Client: The target is an iron chaperone from Lactobacillaceae: MNAEILEYIDNISNAENRKKFKSIIDWTMTNYPKLDMRMAWNQPTFTDHGTFIVSYKSTIDHISVTSEVYTIQKFTKEIRNSGYKYGKMTYQIPYSENFDSKLLQTLIDFNISDKRDTTRFWRKNSDA

The starting design is a 69-residue minibinder: QFTAQEEYEIPREFLLQAGLSDEEVEALFTAPDQEEALRELGEEDPDFSDDDLDLMLGMAREAKALAQQ

Predicted starting complex, target first:
């Protein structure tokens, strides 16, 4: 695990939140060993061949999962069915709940597959 | 050394994906108070969550910091 990512995790002051955040990072690394991991916008970010796949941010009461607008829109029903709050490009996994690994797999698998031929970091607006 | 446009390219594409116009993106990058500009955007479009706005702010701050080097 990258030293900057370890430092990010170590700076999560609440011990239970720190453990849960680390577990989603570890889960992502274990299930997607071919993804690259780096800090971007002061949060752990996973990429595949230079394109954005998923990113995570710790807050006081939840983990913020970042995807792209297209991906959130495509899976809005699944996100709602998990009971998670969401915006245009993020959804929230409360620290009070276990994270839904099947939902997260669905979003990551889709981005890996849909973006396999892209050379851009982000999807273009016109690809919507 | 580099133009501001070149240093902001990655954040620009993300903001356009989020639904900002070219004019809105430029206004955000040149705003004297980027946090206030983003809060006003959130008031205009309730589909933006607080997490969405925080992410966009983080991108703008990183791009600004790179431009000052």
């Amino acid at each position: 695990m990258n030293a900057e990512i370890l430092e990010y995790i170590d700076n999560i002051s609440n011990a239970e939140n720190r453990k849960k955040f680390k577990s989603i990072i570890d889960w992502t690394m274990t299930n997607y060993p071919k993804l690259d991991m780096r800090m971007a916008w002061n949060q752990p970010t996973f990429t595949d061949h230079g394109t954005f796949i998923v990113s995570y941010k710790s807050t006081i009461d939840h983990i913020s999962v970042t995807s792209e607008v297209y991906t959130i829109q495509k899976f809005t029903k699944e996100i709602r069915n998990s009971g998670y709050k969401y915006g245009k490009m993020t959804y929230q996994i409360p620290y009070s709940e276990n994270f839904d690994s099947k939902l997260l797999q669905t979003l990551i698998d889709f981005n890996i597959s849909d973006k396999r031929d892209t050379t851009r970091f982000w999807r273009k607006n016109s690809d919507a | 050394q580099f133009t501001a446009q070149e240093e902001y390219e990655i954040p620009r594409e993300f903001l356009l994906q989020a639904g900002l116009s070219d004019e809105e993106v430029e206004a955000l990058f040149t705003a004297p108070d980027q946090e206030e500009a983003l809060r006003e955007l959130g008031e205009e479009d309730p589909d933006f969550s607080d997490d969405d706005l925080d992410l966009m702010l983080g991108m703008a701050r990183e791009a600004k910091a790179l431009a000052q080097q």

Where do they meet?

Consultant: The binder's first and fourth helices cover a hydrophobic patch formed by the target's Trp41, Met89, Phe121 and Trp122. Beside it, binder Asp51 hydrogen-bonds to the target's strands, and binder Asp52 to the target backbone from Lys88 to Thr90. All structures and outcomes here come from computing and comparing predicted complexes, and none is measured.

Client: What does Q17Y/E62I do, in the first and fourth helices?

Consultant: It is predicted to be harmless, and the start remains the reference. Tyr17 loses glutamine's hydrogen bond to target Glu68 but reaches Lys124 and Asn125. Ile62 still touches target Trp41, without glutamate's hydrogen bonds. Gains and losses may cancel.

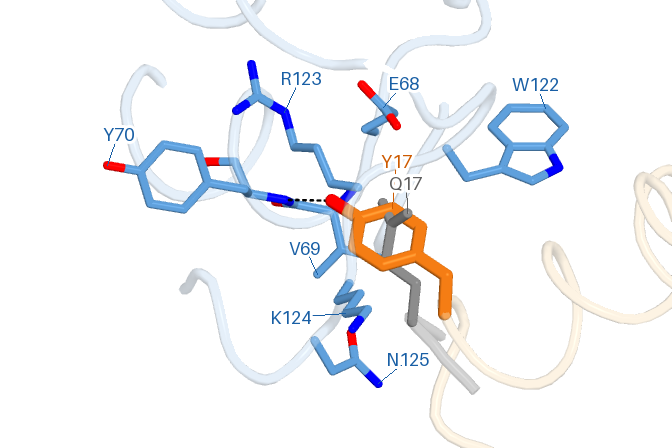
Q17Y near target Glu68, Val69 and Asn125, with the old side chain gray, the new one orange and target residues blue. These views use one predicted model apiece and draw its polar contacts as dashes; only those that persist from model to model count as bonds in the text.

Client: And D52W/L55S/G58D, all in the fourth helix?

Consultant: Predicted binding is far weaker, so the candidate is dropped. The binder cannot be placed reliably, leaving its new contacts unknown. Tryptophan presumably cannot reproduce Asp52's hydrogen bonds, and serine lacks the bulk that Leu55 lays against target Thr66 and Met89, but no edit is isolated.

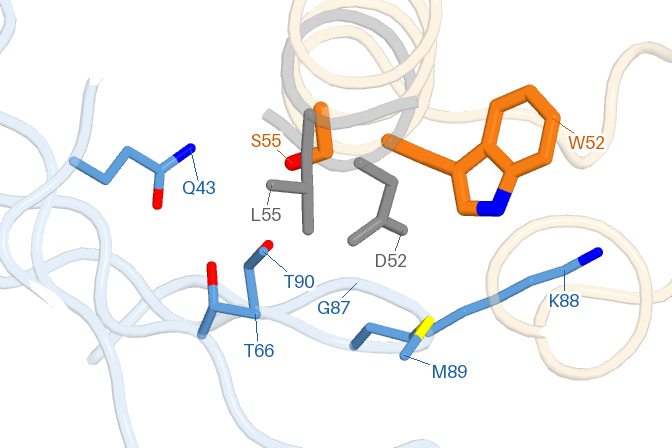
D52W/L55S with target Thr66, Lys88, Met89 and Thr90.

Client: What about E13D/F14L in the first helix, together with L55F?

Consultant: Predicted binding is about the same, and the reference stays. Asp13 keeps the salt bridge to target Arg120, and Leu14 still meets target Met89 and Trp122. Phe55 leaves target Met89 for Trp41, Gln43 and Trp122. Each edit preserves charge or hydrophobicity, which probably explains the tolerance.

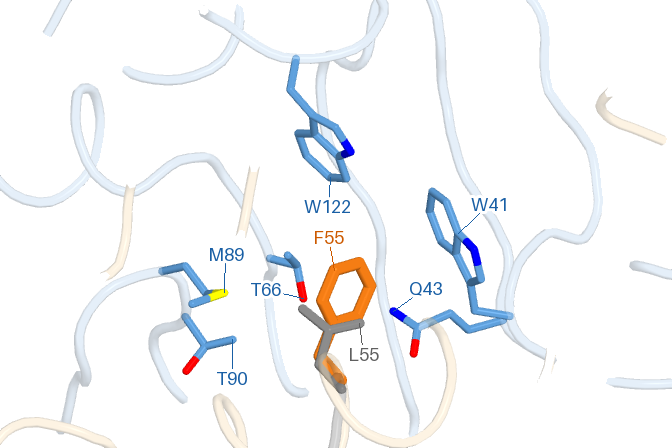
L55F among target Trp41, Gln43, Thr66 and Trp122.

Client: How does F48I/D52Q fare?

Consultant: It is a much poorer predicted binder and is set aside. In the loop before the fourth helix, Ile48 loses phenylalanine's contacts with target Lys88 and Met89. Gln52 still bonds to their backbone but no longer to target Thr90, and binder Asp45 loses its salt bridge to target Lys88. A neutral amide may suit this site less than a carboxylate, though either edit could be responsible.

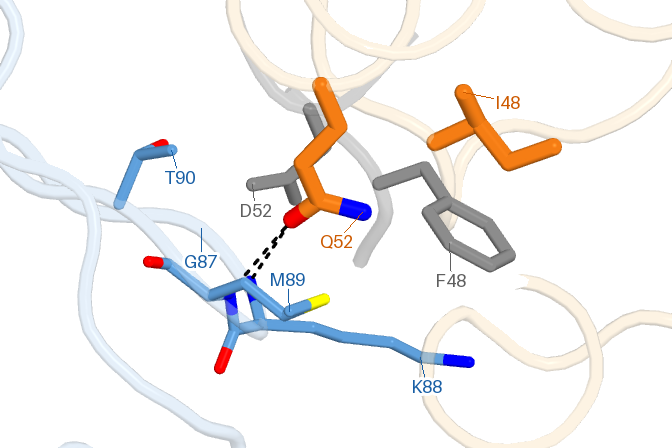
F48I/D52Q beside target Gly87 through Thr90.

Client: And the combination Q17E/D52W/L55S?

Consultant: It is predicted to destabilize the complex greatly and is not kept. No dependable arrangement emerges. Glu17 might repel target Glu68, but D52W/L55S is common to both candidates that cannot be placed, making that pair the likelier cause.

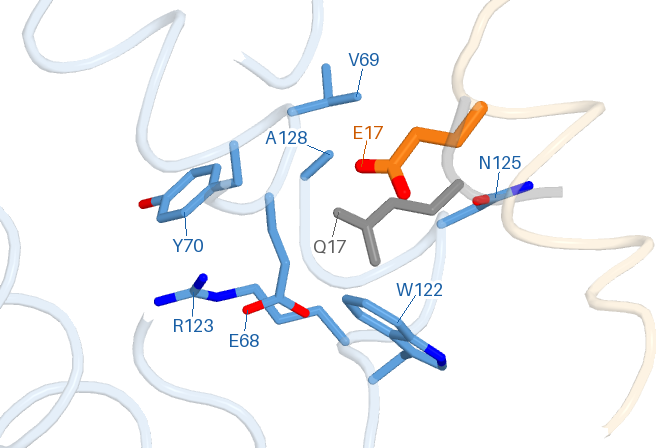
Q17E with target Glu68, Val69 and Arg123.

Client: What does L15F do alone, in the first helix?

Consultant: It is expected to enhance affinity, and this candidate becomes the reference. Neither side chain touches the target consistently. Elsewhere, binder Phe2 and Ile10 gain contact with target Trp41, while binder Gln17 loses target Val69. The larger ring may adjust how the helices sit, but the contacts give no direct explanation.

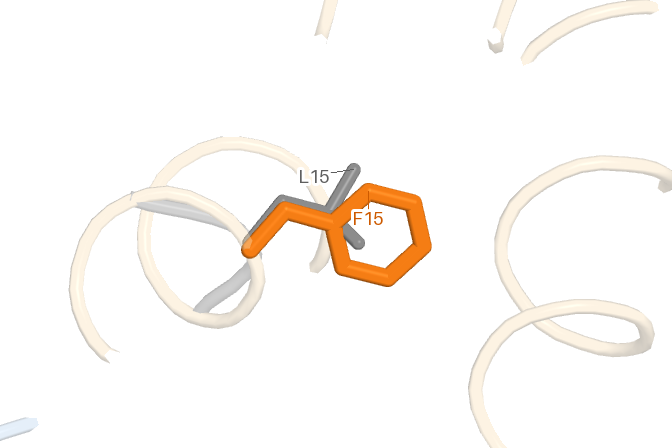
L15F, with no target residue close enough to draw.

Client: What about E13D/F14L with L38I, in the third helix?

Consultant: Expected affinity is essentially unchanged, so the reference holds. Asp13 pairs with target Arg120 as glutamate does, and Leu14 adds target Glu68 to Met89 and Trp122. Position 38 stays off the interface.

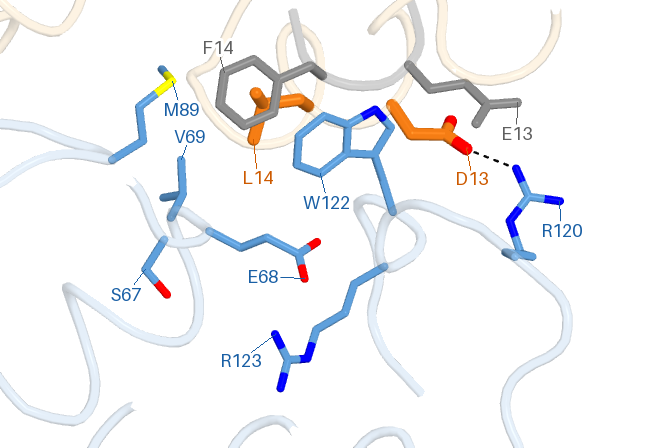
E13D/F14L near target Glu68, Met89, Arg120 and Trp122.

Client: And Y8R/D47E/G58V, spanning the first helix, the loop and the fourth helix?

Consultant: Predicted binding is stronger, and all three join the reference. Glu47 stays against target Lys88 and adds a hydrogen bond between their backbones. Val58 gives target Trp41 a nonpolar surface that glycine lacks. Position 8 has no stable contact either way. The new contacts plausibly outweigh hydrogen bonds lost by binder Gln17, but the credit cannot be divided.

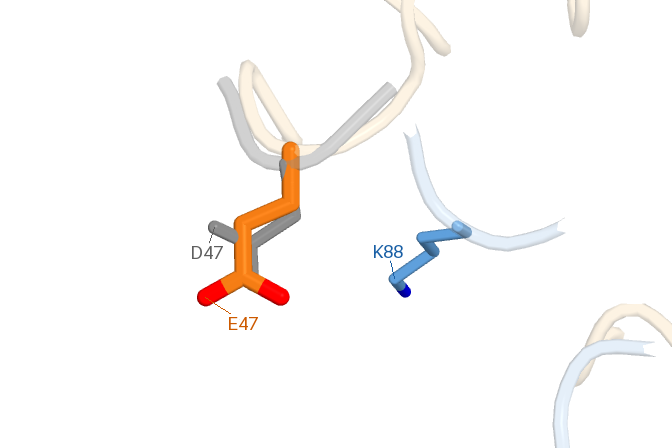
D47E beside target Lys88.

Client: What happens with D54Y, in the fourth helix?

Consultant: The edit is predicted to be harmless, without earning a place. Asp54's salt bridge to target Lys57 gives way to tyrosine resting against that lysine, apparently an even trade.

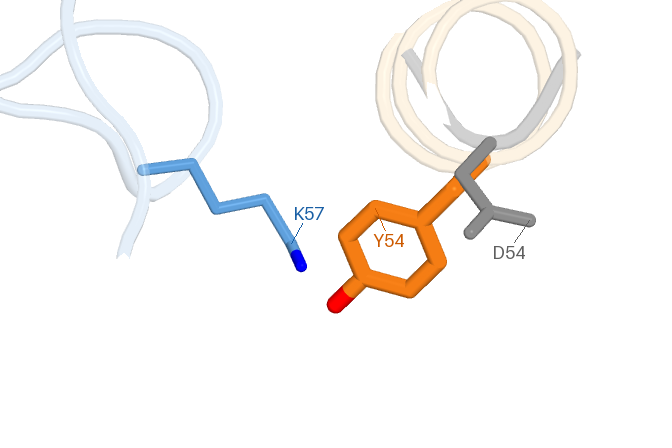
D54Y beside target Lys57.

Client: And F2W, near the binder's amino terminus?

Consultant: Predicted binding holds level, so Phe2 stays. Tryptophan keeps the contacts with target Arg38 and Phe121 and also reaches Trp41. Extra contact need not mean a better design.

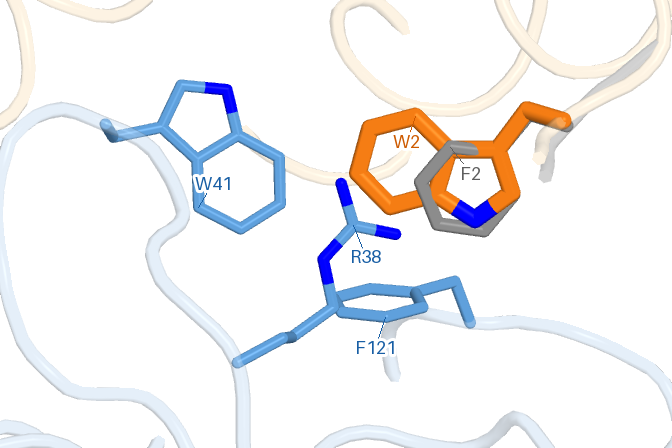
F2W with target Arg38, Trp41 and Phe121.

Client: How does D52E/L55Q compare?

Consultant: It is an equivalent predicted binder, and the reference stands. Glu52 preserves aspartate's hydrogen bonds to target Lys88, Met89 and Thr90, as suits a carboxylate facing backbone amides. Gln55 leaves target Thr66 for Gln43 and bonds to the backbone of Trp41, so a polar residue can fit here.

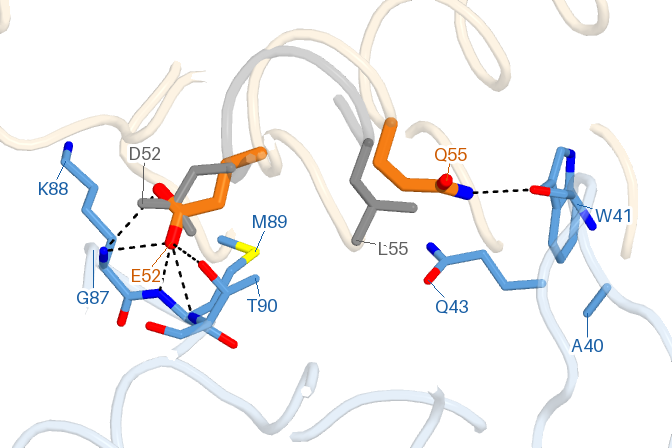
D52E/L55Q with target Trp41, Gln43 and Gly87 through Thr90.

Client: What about P11I/F48L, in the first helix and the loop?

Consultant: The pair is predicted to stabilize the complex and is carried forward. Ile11 rests against target Trp41, where proline has no lasting contact, and Leu48 retains phenylalanine's contact with target Lys88. Binder Gln17 also regains its bond to target Glu68. Removing proline may steady the helix, though neither edit is seen alone.

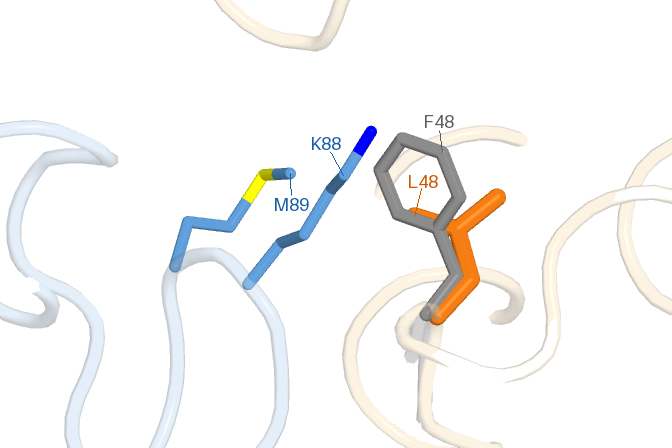
F48L near target Lys88 and Met89.

Client: And D52E by itself?

Consultant: It is predicted to be harmless, and Asp52 remains. The longer side chain makes the same hydrogen bonds, while binder Leu55 slips away from target Thr66. The acidic group seems to matter more than its exact reach.

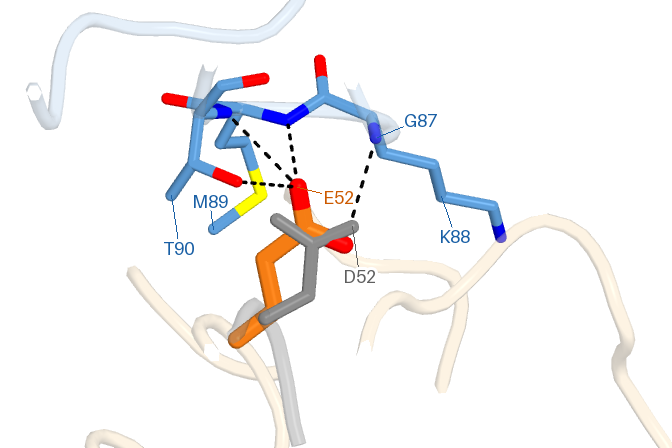
D52E beside target Gly87 through Thr90.

Client: What does A4P do, early in the first helix?

Consultant: Expected affinity hardly moves, and the edit is left out. Neither residue engages the target, and helices often tolerate proline in their first turn.

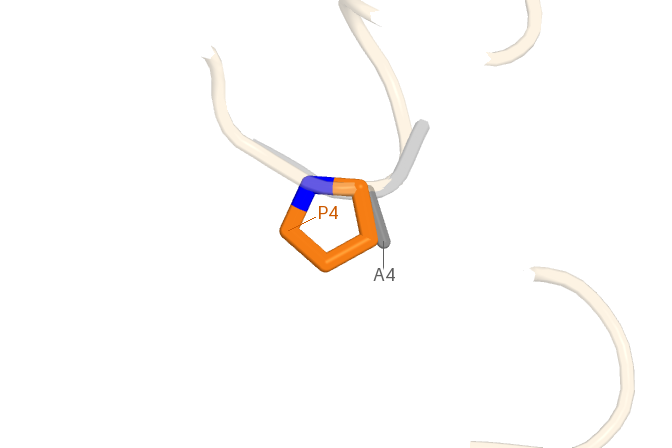
A4P, with no target residue near enough to show.

Client: And I11M with the loop edit D45I?

Consultant: Predicted binding is similar, so the reference is retained. Met11 covers target Trp41 as isoleucine does. Ile45 gives up the salt bridge and only grazes target Lys88, while binder Ala18, Leu48 and Met56 gain contact with target Met89. The bridge is either dispensable or compensated.

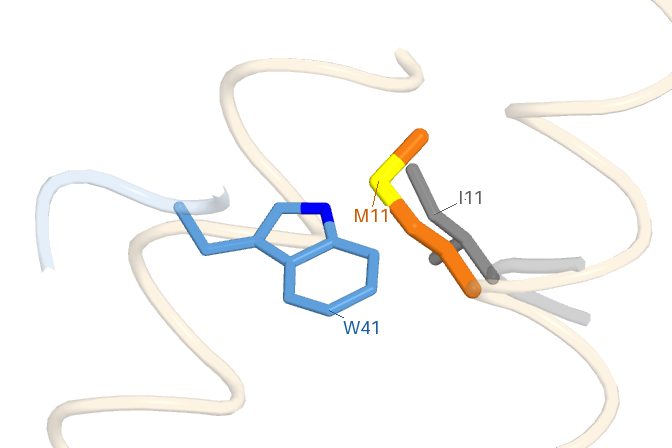
I11M beside target Trp41.

Client: What about V25I/E44K/M56I, in the second, third and fourth helices?

Consultant: Together they are predicted to be neutral, and none is kept. Positions 25 and 44 stay outside the interface. Ile56 sits against target Met89, which methionine only brushes, yet that brings no evident benefit.

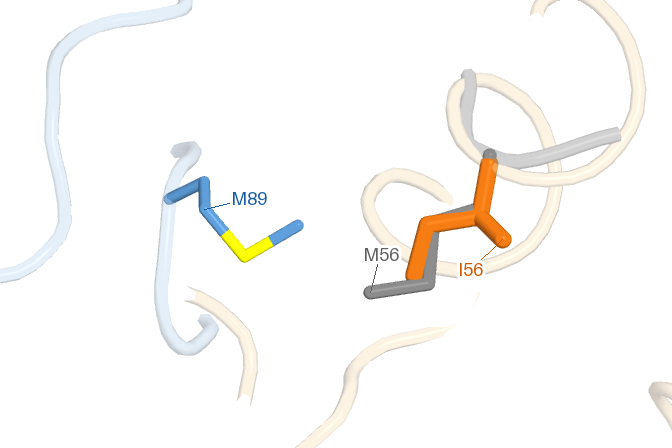
M56I beside target Met89.

Client: How do the loop edits F2N/S21T/P32E fare?

Consultant: They make neither a better nor a poorer predicted binder, so nothing changes. Phe2 only skims target Arg38 in this reference, leaving asparagine little to lose. The other two positions have no regular partner before or after.

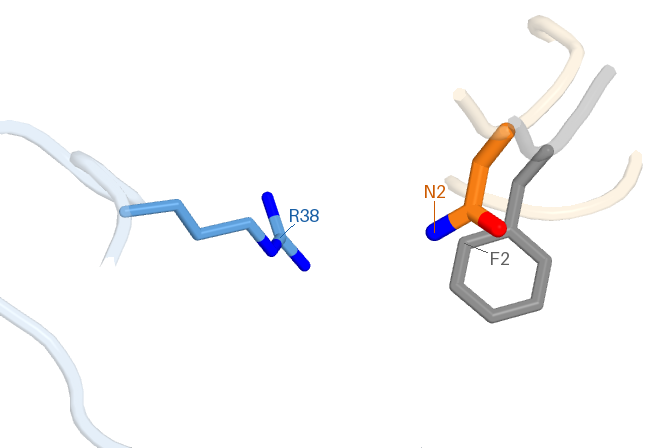
F2N near target Arg38.

Client: What does Q17L do?

Consultant: It is predicted to be harmless but is not adopted. Gln17 hydrogen-bonds to target Glu68 and the backbone of Val69 and Arg123. Leucine loses those bonds and leans on target Trp122, where hydrophobic contact may compensate.

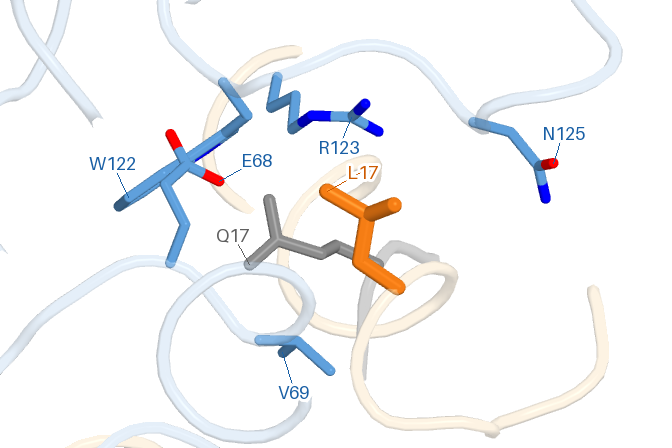
Q17L among target Glu68, Val69, Trp122 and Arg123.

Client: And Q17R?

Consultant: Predicted binding is again comparable, and Gln17 stays. Arginine keeps the bond to the backbone of target Arg123 and lies along Trp122, leaving Glu68 and Val69. Despite its charge, it forms no salt bridge with target Glu68.

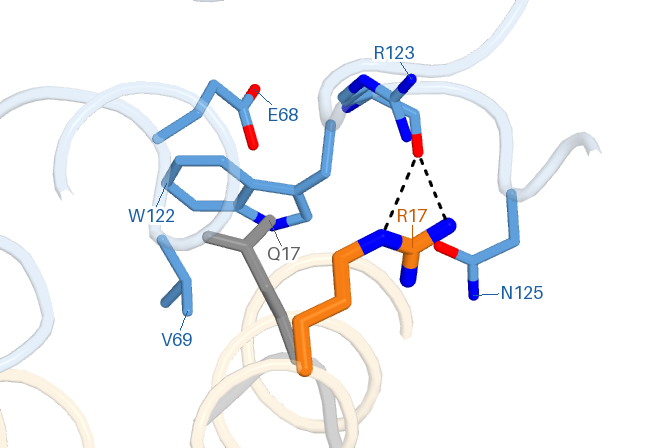
Q17R among target Glu68, Val69, Trp122 and Arg123.

Client: Which design comes out best?

Consultant: The one carrying Y8R/P11I/L15F/D47E/F48L/G58V is a far better predicted binder than the start, with a confidently modelled interface. Its sequence is: QFTAQEEREIIREFFLQAGLSDEEVEALFTAPDQEEALRELGEEDPELSDDDLDLMLVMAREAKALAQQ

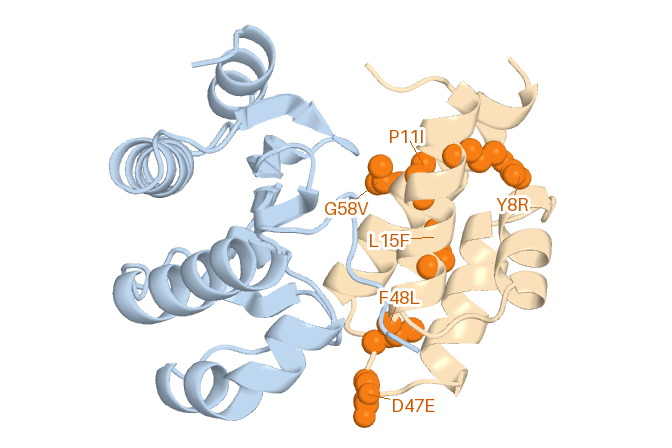
The final complex, with the target pale blue, the binder pale orange and side chains that differ from the start as orange spheres.

Client: So what does this target want from a binder?

Consultant: The predictions favor nonpolar cover for the target's aromatic patch. Binder Ile10, Ile11, Val58 and Met59 surround target Trp41, while binder Ile10, Phe14 and Met59 meet target Trp122. Every improved candidate adds contact with Trp41, although F2W shows that this alone is not enough. Phenylalanine at binder position 15 is favored too, apparently indirectly.

They also favor a carboxylate at binder position 52, aspartate or glutamate, facing the target backbone from Lys88 to Thr90. Binder Ser49 and Asp51 extend that network, though no candidate tests them. Phenylalanine or leucine at binder position 48 maintains contact with target Lys88, and either acid at binder position 13 pairs with target Arg120. Binder positions 17, 45, 54, 55 and 62 accept quite different chemistry without a predicted gain.

The combinations to avoid are D52W/L55S and F48I/D52Q. Every large predicted loss removes the acid at position 52, always alongside other edits, so the safest reading is to preserve it and build hydrophobic contact around target Trp41.